# Tuning a minibinder against a UPF0033 domain, one side chain at a time

The target is a UPF0033 domain-containing protein from Actinomycetes.

Target sequence: MSGADESEVVDARGERCPLPVIRLARRVAERPHLRFVTVLATDPAAAHDVPAWCRMRGHRFVEARAEDGHTAYVVEVVRPSRPAAGP

Starting binder sequence: SFIDRKEVEDFINKQFAGDEDTRNRAMDVILNITEQGEKVVKEDPSLYEEYRKAATNYALHQLADVDREKVLAVLDFIFKLIDKHIAKMQ

Predicted complex (target, then binder):
Amino acid sequence: MSGADESEVVDARGERCPLPVIRLARRVAERPHLRFVTVLATDPAAAHDVPAWCRMRGHRFVEARAEDGHTAYVVEVVRPSRPAAGP
Amino acid sequence: SFIDRKEVEDFINKQFAGDEDTRNRAMDVILNITEQGEKVVKEDPSLYEEYRKAATNYALHQLADVDREKVLAVLDFIFKLIDKHIAKMQ
Repeated sequence: MSGADESEVVDARGERCPLPVIRLARRVAERPHLRFVTVLATDPAAAHDVPAWCRMRGHRFVEARAEDGHTAYVVEVVRPSRPAAGP
Repeated sequence: SFIDRKEVEDFINKQFAGDEDTRNRAMDVILNITEQGEKVVKEDPSLYEEYRKAATNYALHQLADVDREKVLAVLDFIFKLIDKHIAKMQ
């Protein structure tokens, strides 16, 4: 399974925080193979909430991209699984 | 709506008695959290624990200049109301 096909967009524009983070969390839980999620949000609090959620869950906050009328928050999903190298 | 908004408002008024500006700001943040928490529980109660953590972080950030213990006490009150409803759903 290719890592390139494991990217999805979550549209949370128009939702007040913390709902964008909940949409993000739900998508990550629903998609066990998802490697990247981009959350679209308009609430300026998301600039704090998304990185804070990433730290809480051990995911990586990659970047925030200003786009037309919203911000796109890119997250790399880190799964609680066996170490990649194994024993 | 399964949460009595007046009950929440009364609790916030007590917590921030004598500090009207802080009370109004806390009221806005906490009532939003209450409403969104109800939506989360109605839509997918399995996300409630995630919601509690995210809402706590959000409230502490939005009210960073407010007594942290008072913010946490109001959140605890709200979450206990939601917990009671979830128990009835089970």

Every structure here is a computed model of the two proteins together, and every outcome is a prediction rather than a measurement.

## 1. A55V

A55V, in the binder's third helix, is predicted to destabilize the complex. Alanine only grazes the target's P18, whereas valine rests against it, and binder Q36 gains hydrogen bonds to the target backbone. However, binder E50, Y51 and Y58 lose their packing against target I22, P18 and A45, respectively. The branched side chain may be nudging its neighbors out of place. The starting sequence remains the working design.

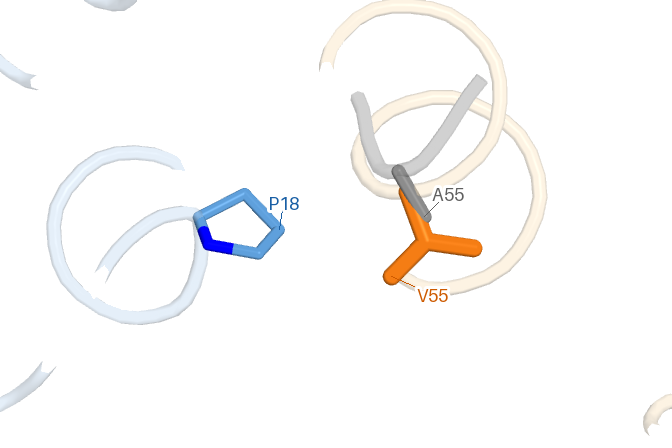
A55V beside target P18, with the old side chain in gray, the new one in orange and the target in blue. The close-ups each come from a single predicted structure, whose polar contacts are dashed; the text goes by what most predictions agree on, which may be fewer bonds.

## 2. N57L

With N57L, the predicted stability of the complex is essentially unchanged. This third-helix asparagine sits at the edge of contact with target H48, D49 and A52, while leucine settles against target A52 and M56. The added hydrophobic contact brings no clear benefit, so the change is not kept.

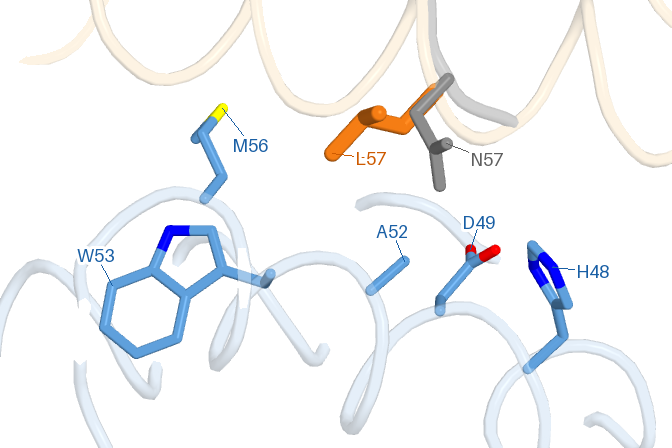
N57L with target H48, D49, A52, W53 and M56.

## 3. D28Y

The second-helix change D28Y is predicted to destabilize the complex. Aspartate forms a salt bridge with R16, in a loop of the target, and tyrosine hardly engages that arginine. The likely cost is a lost charge pair with no packing to replace it. The binder keeps D28.

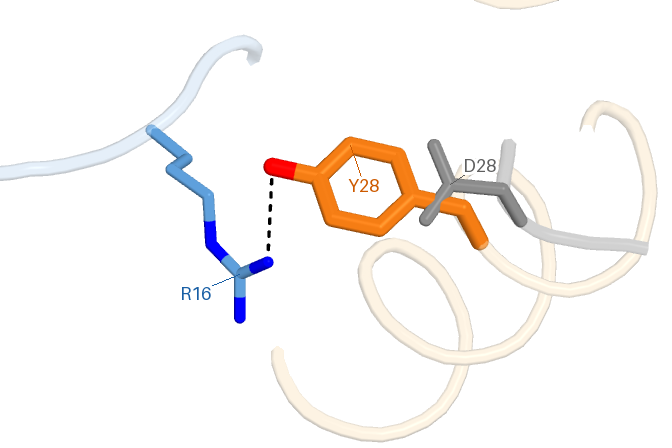
D28Y next to target R16.

## 4. E50Y

E50Y is predicted to destabilize the complex strongly. From the third helix, glutamate lies against target I22 and A25, accepts a hydrogen bond from W53 and forms a salt bridge with R57. Tyrosine contacts target A25 and R26 but makes neither polar interaction, which probably explains much of the loss. Binder L47 and Y58 also come away from target I22 and A45, respectively. The variant is dropped.

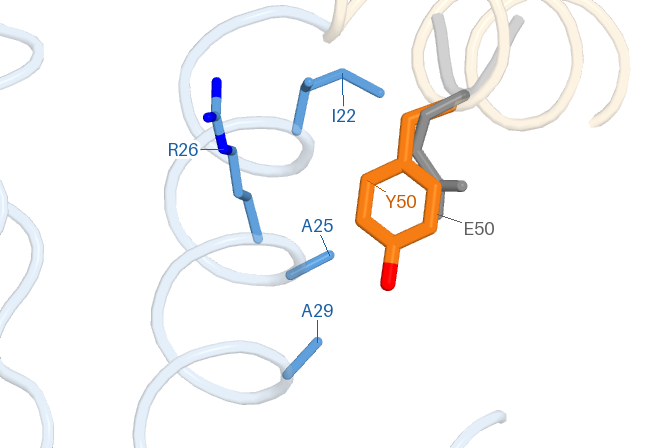
E50Y with target I22, A25, R26 and A29, the old binder overlaid on the new pose.

## 5. E50S

A small polar residue at the same site, E50S, is also predicted to destabilize the complex sharply. Serine only brushes target I22 and makes no link to W53 or R57. Since a large and a small replacement both fare badly, the site appears to need glutamate's combination of reach and negative charge. E50 stays in the binder.

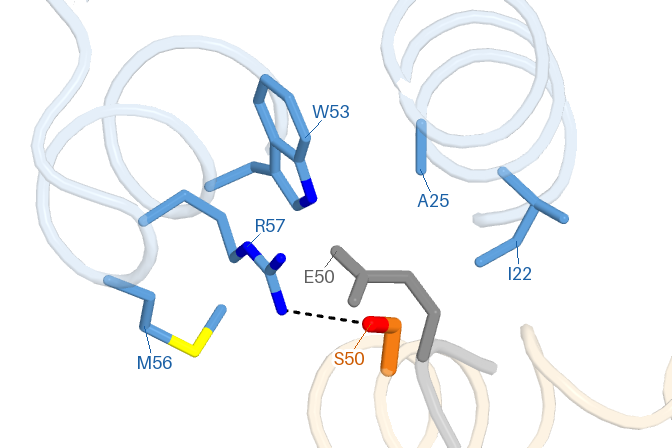
E50S among target I22, A25, W53, M56 and R57.

## 6. Q36F

A large destabilization is predicted for Q36F, in the second helix. Glutamine rests on target L19. Phenylalanine keeps that contact and adds target R16, while binder E50 loses its packing against target I22. These modest differences do not explain so large an effect, though the rigid ring may be too bulky beside the target's loop. Glutamine is retained.

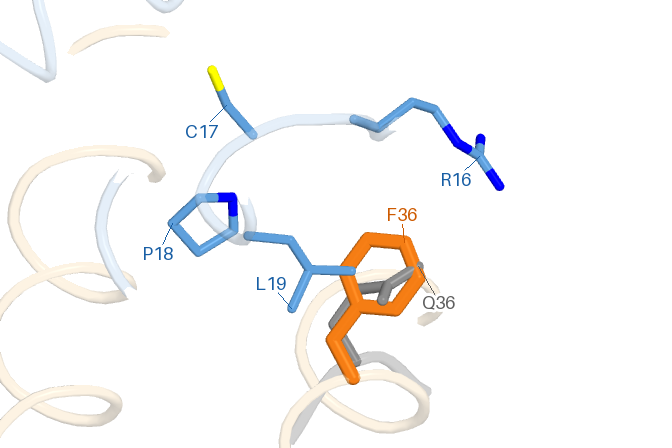
Q36F alongside target R16, C17, P18 and L19.

## 7. E43A

E43A is predicted to leave the complex about as stable as before. The second-helix glutamate forms a salt bridge with target R23, and alanine has no lasting contact with the target. This charge pair seems to contribute little, as often happens when water competes for both partners. The working design is unchanged.

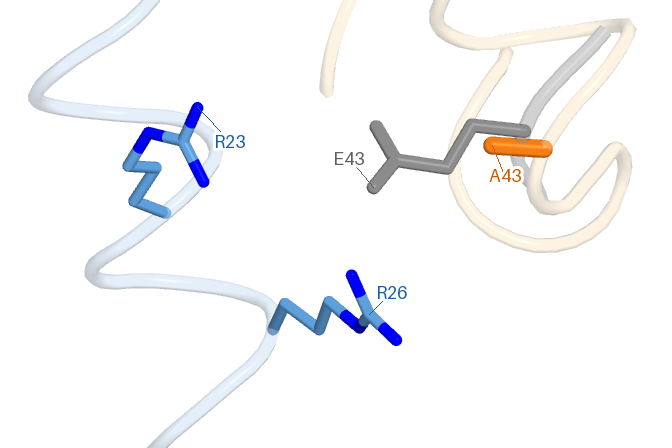
E43A with target R23 and R26.

## 8. Y58H

Y58H, in the third helix, is predicted to stabilize the complex. Tyrosine lies against target C17, P18, A45 and D49. Histidine gives up A45, keeps the other three and adds a hydrogen bond to D49. The smaller ring may fit this partly polar patch more comfortably, although the contacts cannot separate the value of fit from that of the bond. Y58H joins the working design.

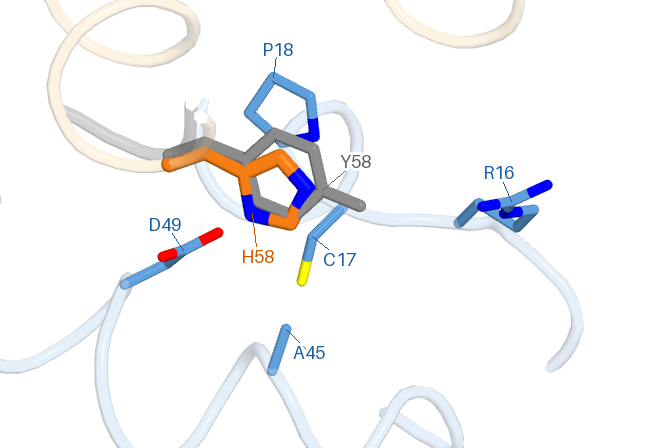
Y58H surrounded by target R16, C17, P18, A45 and D49.

## 9. V40K

Added to the design carrying H58, V40K has no clear effect on predicted stability. The second-helix valine contacts target I22, while lysine loses that contact and places a positive charge near target R26. Both differences look unfavorable, so the contacts do not explain the tolerance. Valine stays.

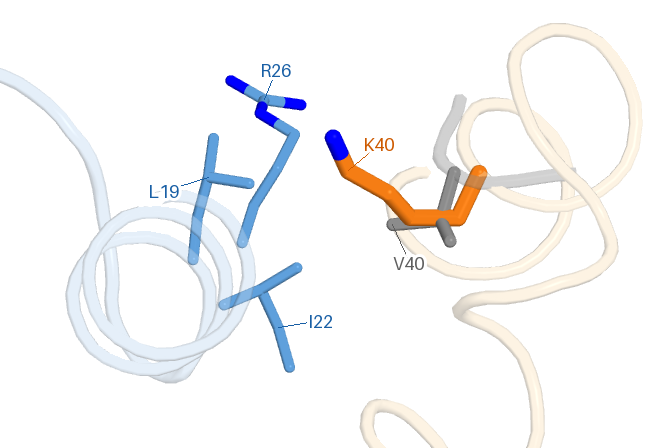
V40K near target L19, I22 and R26.

## 10. H58L

H58L is predicted neither to stabilize nor to destabilize the complex appreciably. Leucine still covers target C17 and P18, but loses both the packing and the hydrogen bond with D49. Meanwhile, binder Q36 and A54 gain contact with target P18, and binder H61 forms a hydrogen bond with target H48. These gains may compensate, suggesting that the bond to D49 is replaceable. The working design keeps histidine.

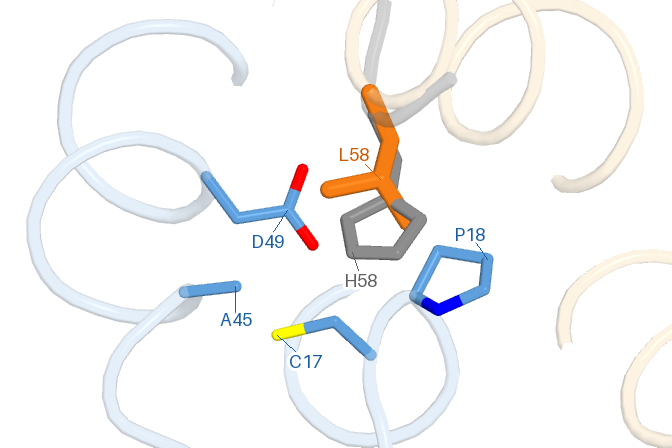
H58L with target C17, P18, A45 and D49.

## 11. A54V

The third-helix change A54V is predicted to stabilize the complex. In the working design, alanine touches target V21, and valine spans both V21 and I22. Binder E50 loses its own contact with I22, but two extra methyl groups plausibly cover this hydrophobic stretch of target helix better. The working design now carries A54V/Y58H.

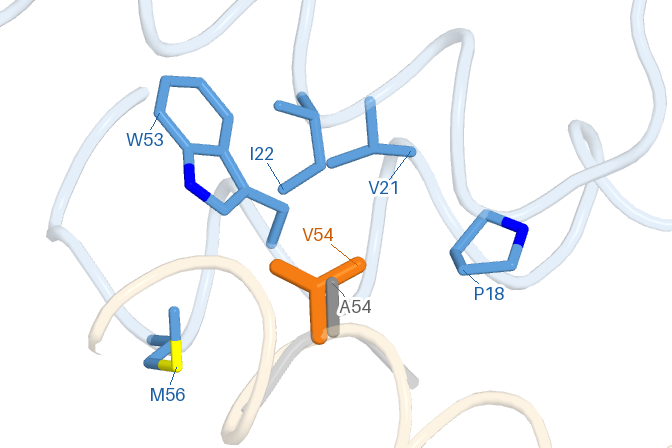
A54V with target P18, V21, I22, W53 and M56.

## 12. H58I

H58I is predicted to destabilize the new working complex severely. Isoleucine touches target P18 and D49, but lacks histidine's contact with C17 and its hydrogen bond to D49. Target R16 also loses its salt bridge with binder D28 and its backbone hydrogen bond with binder Q36. Branching close to the backbone may fit less well here than leucine's shape, though leucine was tested before V54 was present. The change is discarded.

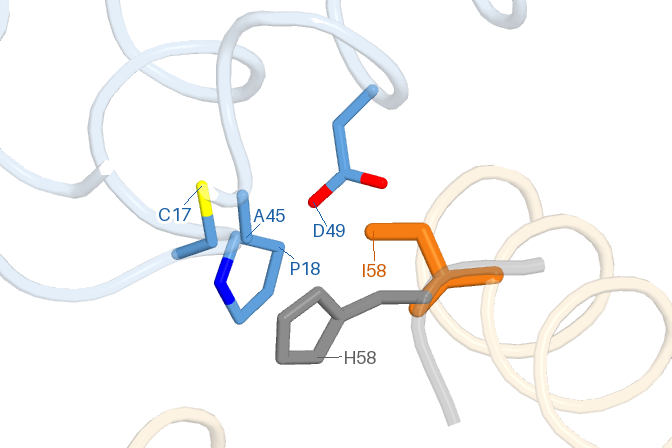
H58I beside target C17, P18, A45 and D49.

## 13. V54F

Enlarging the binder's valine with V54F is predicted to destabilize the complex. Phenylalanine touches target P18, V21, D49, A52, W53 and M56, but gives up valine's contact with I22. Binder E50 also shifts its packing from target A25 to R57. Touching more residues need not mean fitting better, and the ring may crowd the site. V54 is kept.

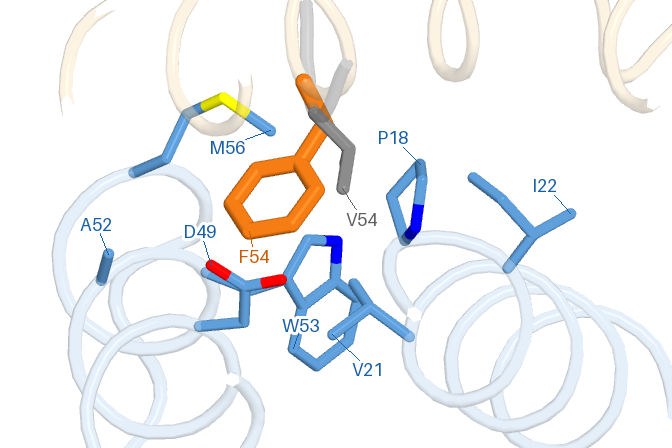
V54F amid target P18, V21, I22, D49, A52, W53 and M56.

## 14. Q36V

Predicted stability holds roughly steady with Q36V. In the working design, glutamine rests on target L19 and hydrogen-bonds to the backbone of R16 and L19. Valine offers only packing, against target P18 and L19. Binder H58 gains a hydrogen bond to the backbone of target C17, while binder Y51 loses its packing on target P18 and I22. The exchanges appear to cancel, and glutamine stays.

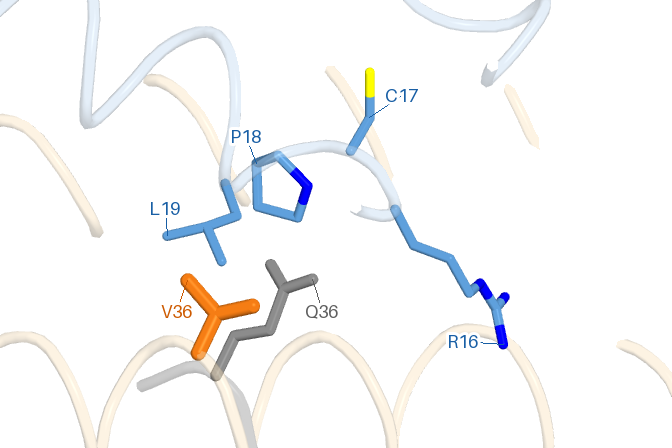
Q36V alongside target R16, C17, P18 and L19.

## 15. L47D

L47D, in the third helix, makes little difference to the predicted stability of the complex. Leucine lies against target I22 and R26. Aspartate keeps the first contact and forms a salt bridge with R26, while binder S46 and E43 gain polar links to target R26 and R23, respectively. Losses elsewhere, including the bonds from binder D28 and Q36 to target R16, may offset these gains. Leucine is retained.

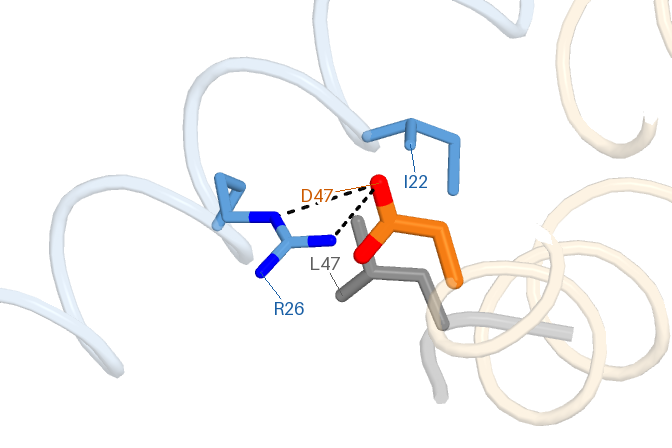
L47D next to target I22 and R26.

## 16. Y51G

Removing a third-helix side chain with Y51G is predicted to destabilize the complex. Tyrosine covers target P18 and I22, whereas glycine scarcely reaches I22. Binder V40 picks up contact with I22, apparently too little to replace the ring. Glycine's flexibility may also weaken the helix, and the binder keeps Y51.

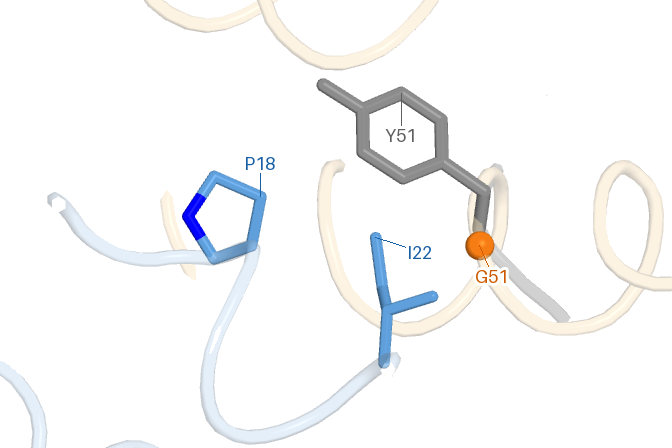
Y51G with target P18 and I22.

## 17. A55K

A55K is predicted to destabilize the complex greatly. Alanine sits just within reach of target P18, but lysine finds no consistent partner, and the binder shifts on the target. Binder D28 and N32 lose their hold on the target's R16 and C17 loop as new contacts form around P18 and L19. Together with the valine variant, this suggests that position 55 has little room to spare. Alanine stays.

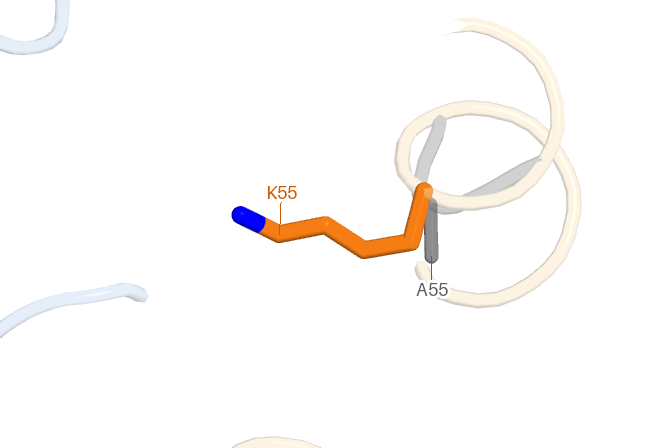
A55K with the old binder overlaid on the new pose and no target residue near enough to be drawn.

## 18. H58S

For H58S, the prediction is a destabilized complex. Serine preserves the hydrogen bond to target D49 but loses histidine's packing against C17, P18 and D49. New contacts from binder V54 to target P18 and from binder Q62 to target A45 do not make up the difference. A hydrogen bond alone seems insufficient here, and the change is not kept.

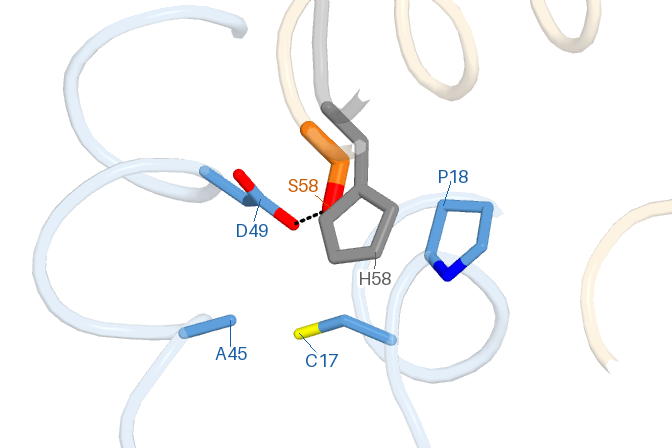
H58S near target C17, P18, A45 and D49.

## 19. H58Q

H58Q is predicted to destabilize the complex by a wide margin. Glutamine touches target C17 and D49 but loses the contact with P18 and the hydrogen bond to D49. As with isoleucine, binder D28 and Q36 also lose their bonds to target R16. That wider disruption may be why both variants fare worse than serine. Histidine remains.

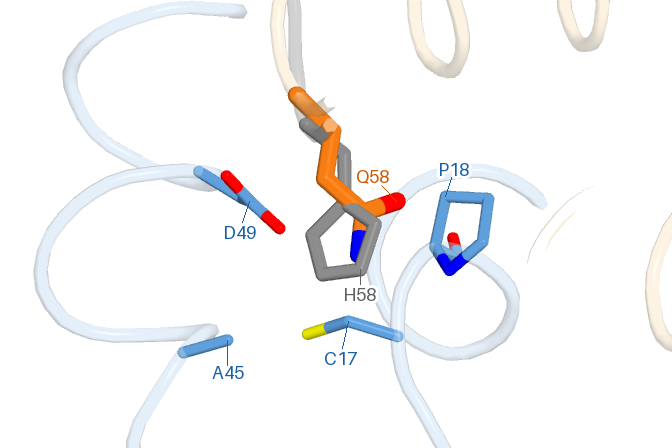
H58Q with target C17, P18, A45 and D49.

## The final design

The best design overall carries A54V/Y58H and is predicted to form a far more stable complex than the starting binder, with a confidently modeled interface.

Final binder sequence: SFIDRKEVEDFINKQFAGDEDTRNRAMDVILNITEQGEKVVKEDPSLYEEYRKVATNHALHQLADVDREKVLAVLDFIFKLIDKHIAKMQ

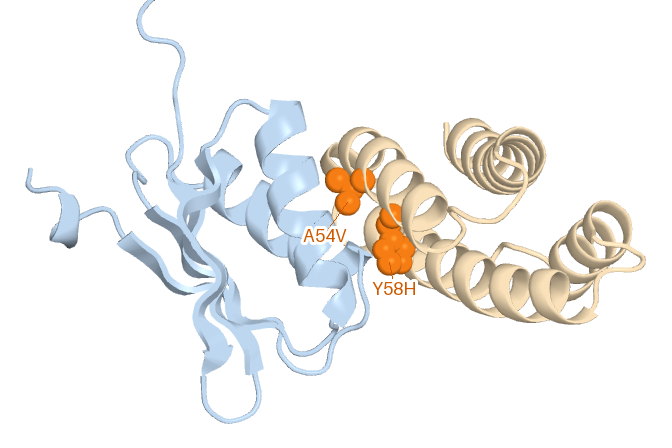
The whole final complex, with the target in pale blue, the binder in pale orange and the side chains changed by A54V/Y58H as orange spheres.

## What this target wants from a binder

The predictions favor closely fitted cover for the target's hydrophobic P18, V21 and I22, supplied mainly by the binder's third helix. Binder Y51 provides a broad ring, and position 54 does best with valine, ahead of both alanine and phenylalanine. Position 55 favors alanine over either larger residue tried.

At binder position 58, shape seems to matter more than polarity alone. Histidine packs against target C17 and P18 while hydrogen-bonding to D49. Leucine, which covers the same two residues, does about as well in the design where it was tested. Tyrosine, serine and especially isoleucine and glutamine are disfavored.

Around this center, the predictions favor two acidic anchors: binder E50 facing target W53 and R57, and binder D28 facing target R16. Binder N32, K53 and H61 also contact the target, but their contributions are untested. Positions 40, 43, 47 and 57 each tolerate the one replacement tried, and position 36 accepts glutamine or valine.

For predicted stability, the things to avoid are losing either acidic anchor, stripping the side chain from binder position 51, enlarging position 55, and placing a bulky phenylalanine at 36 or 54.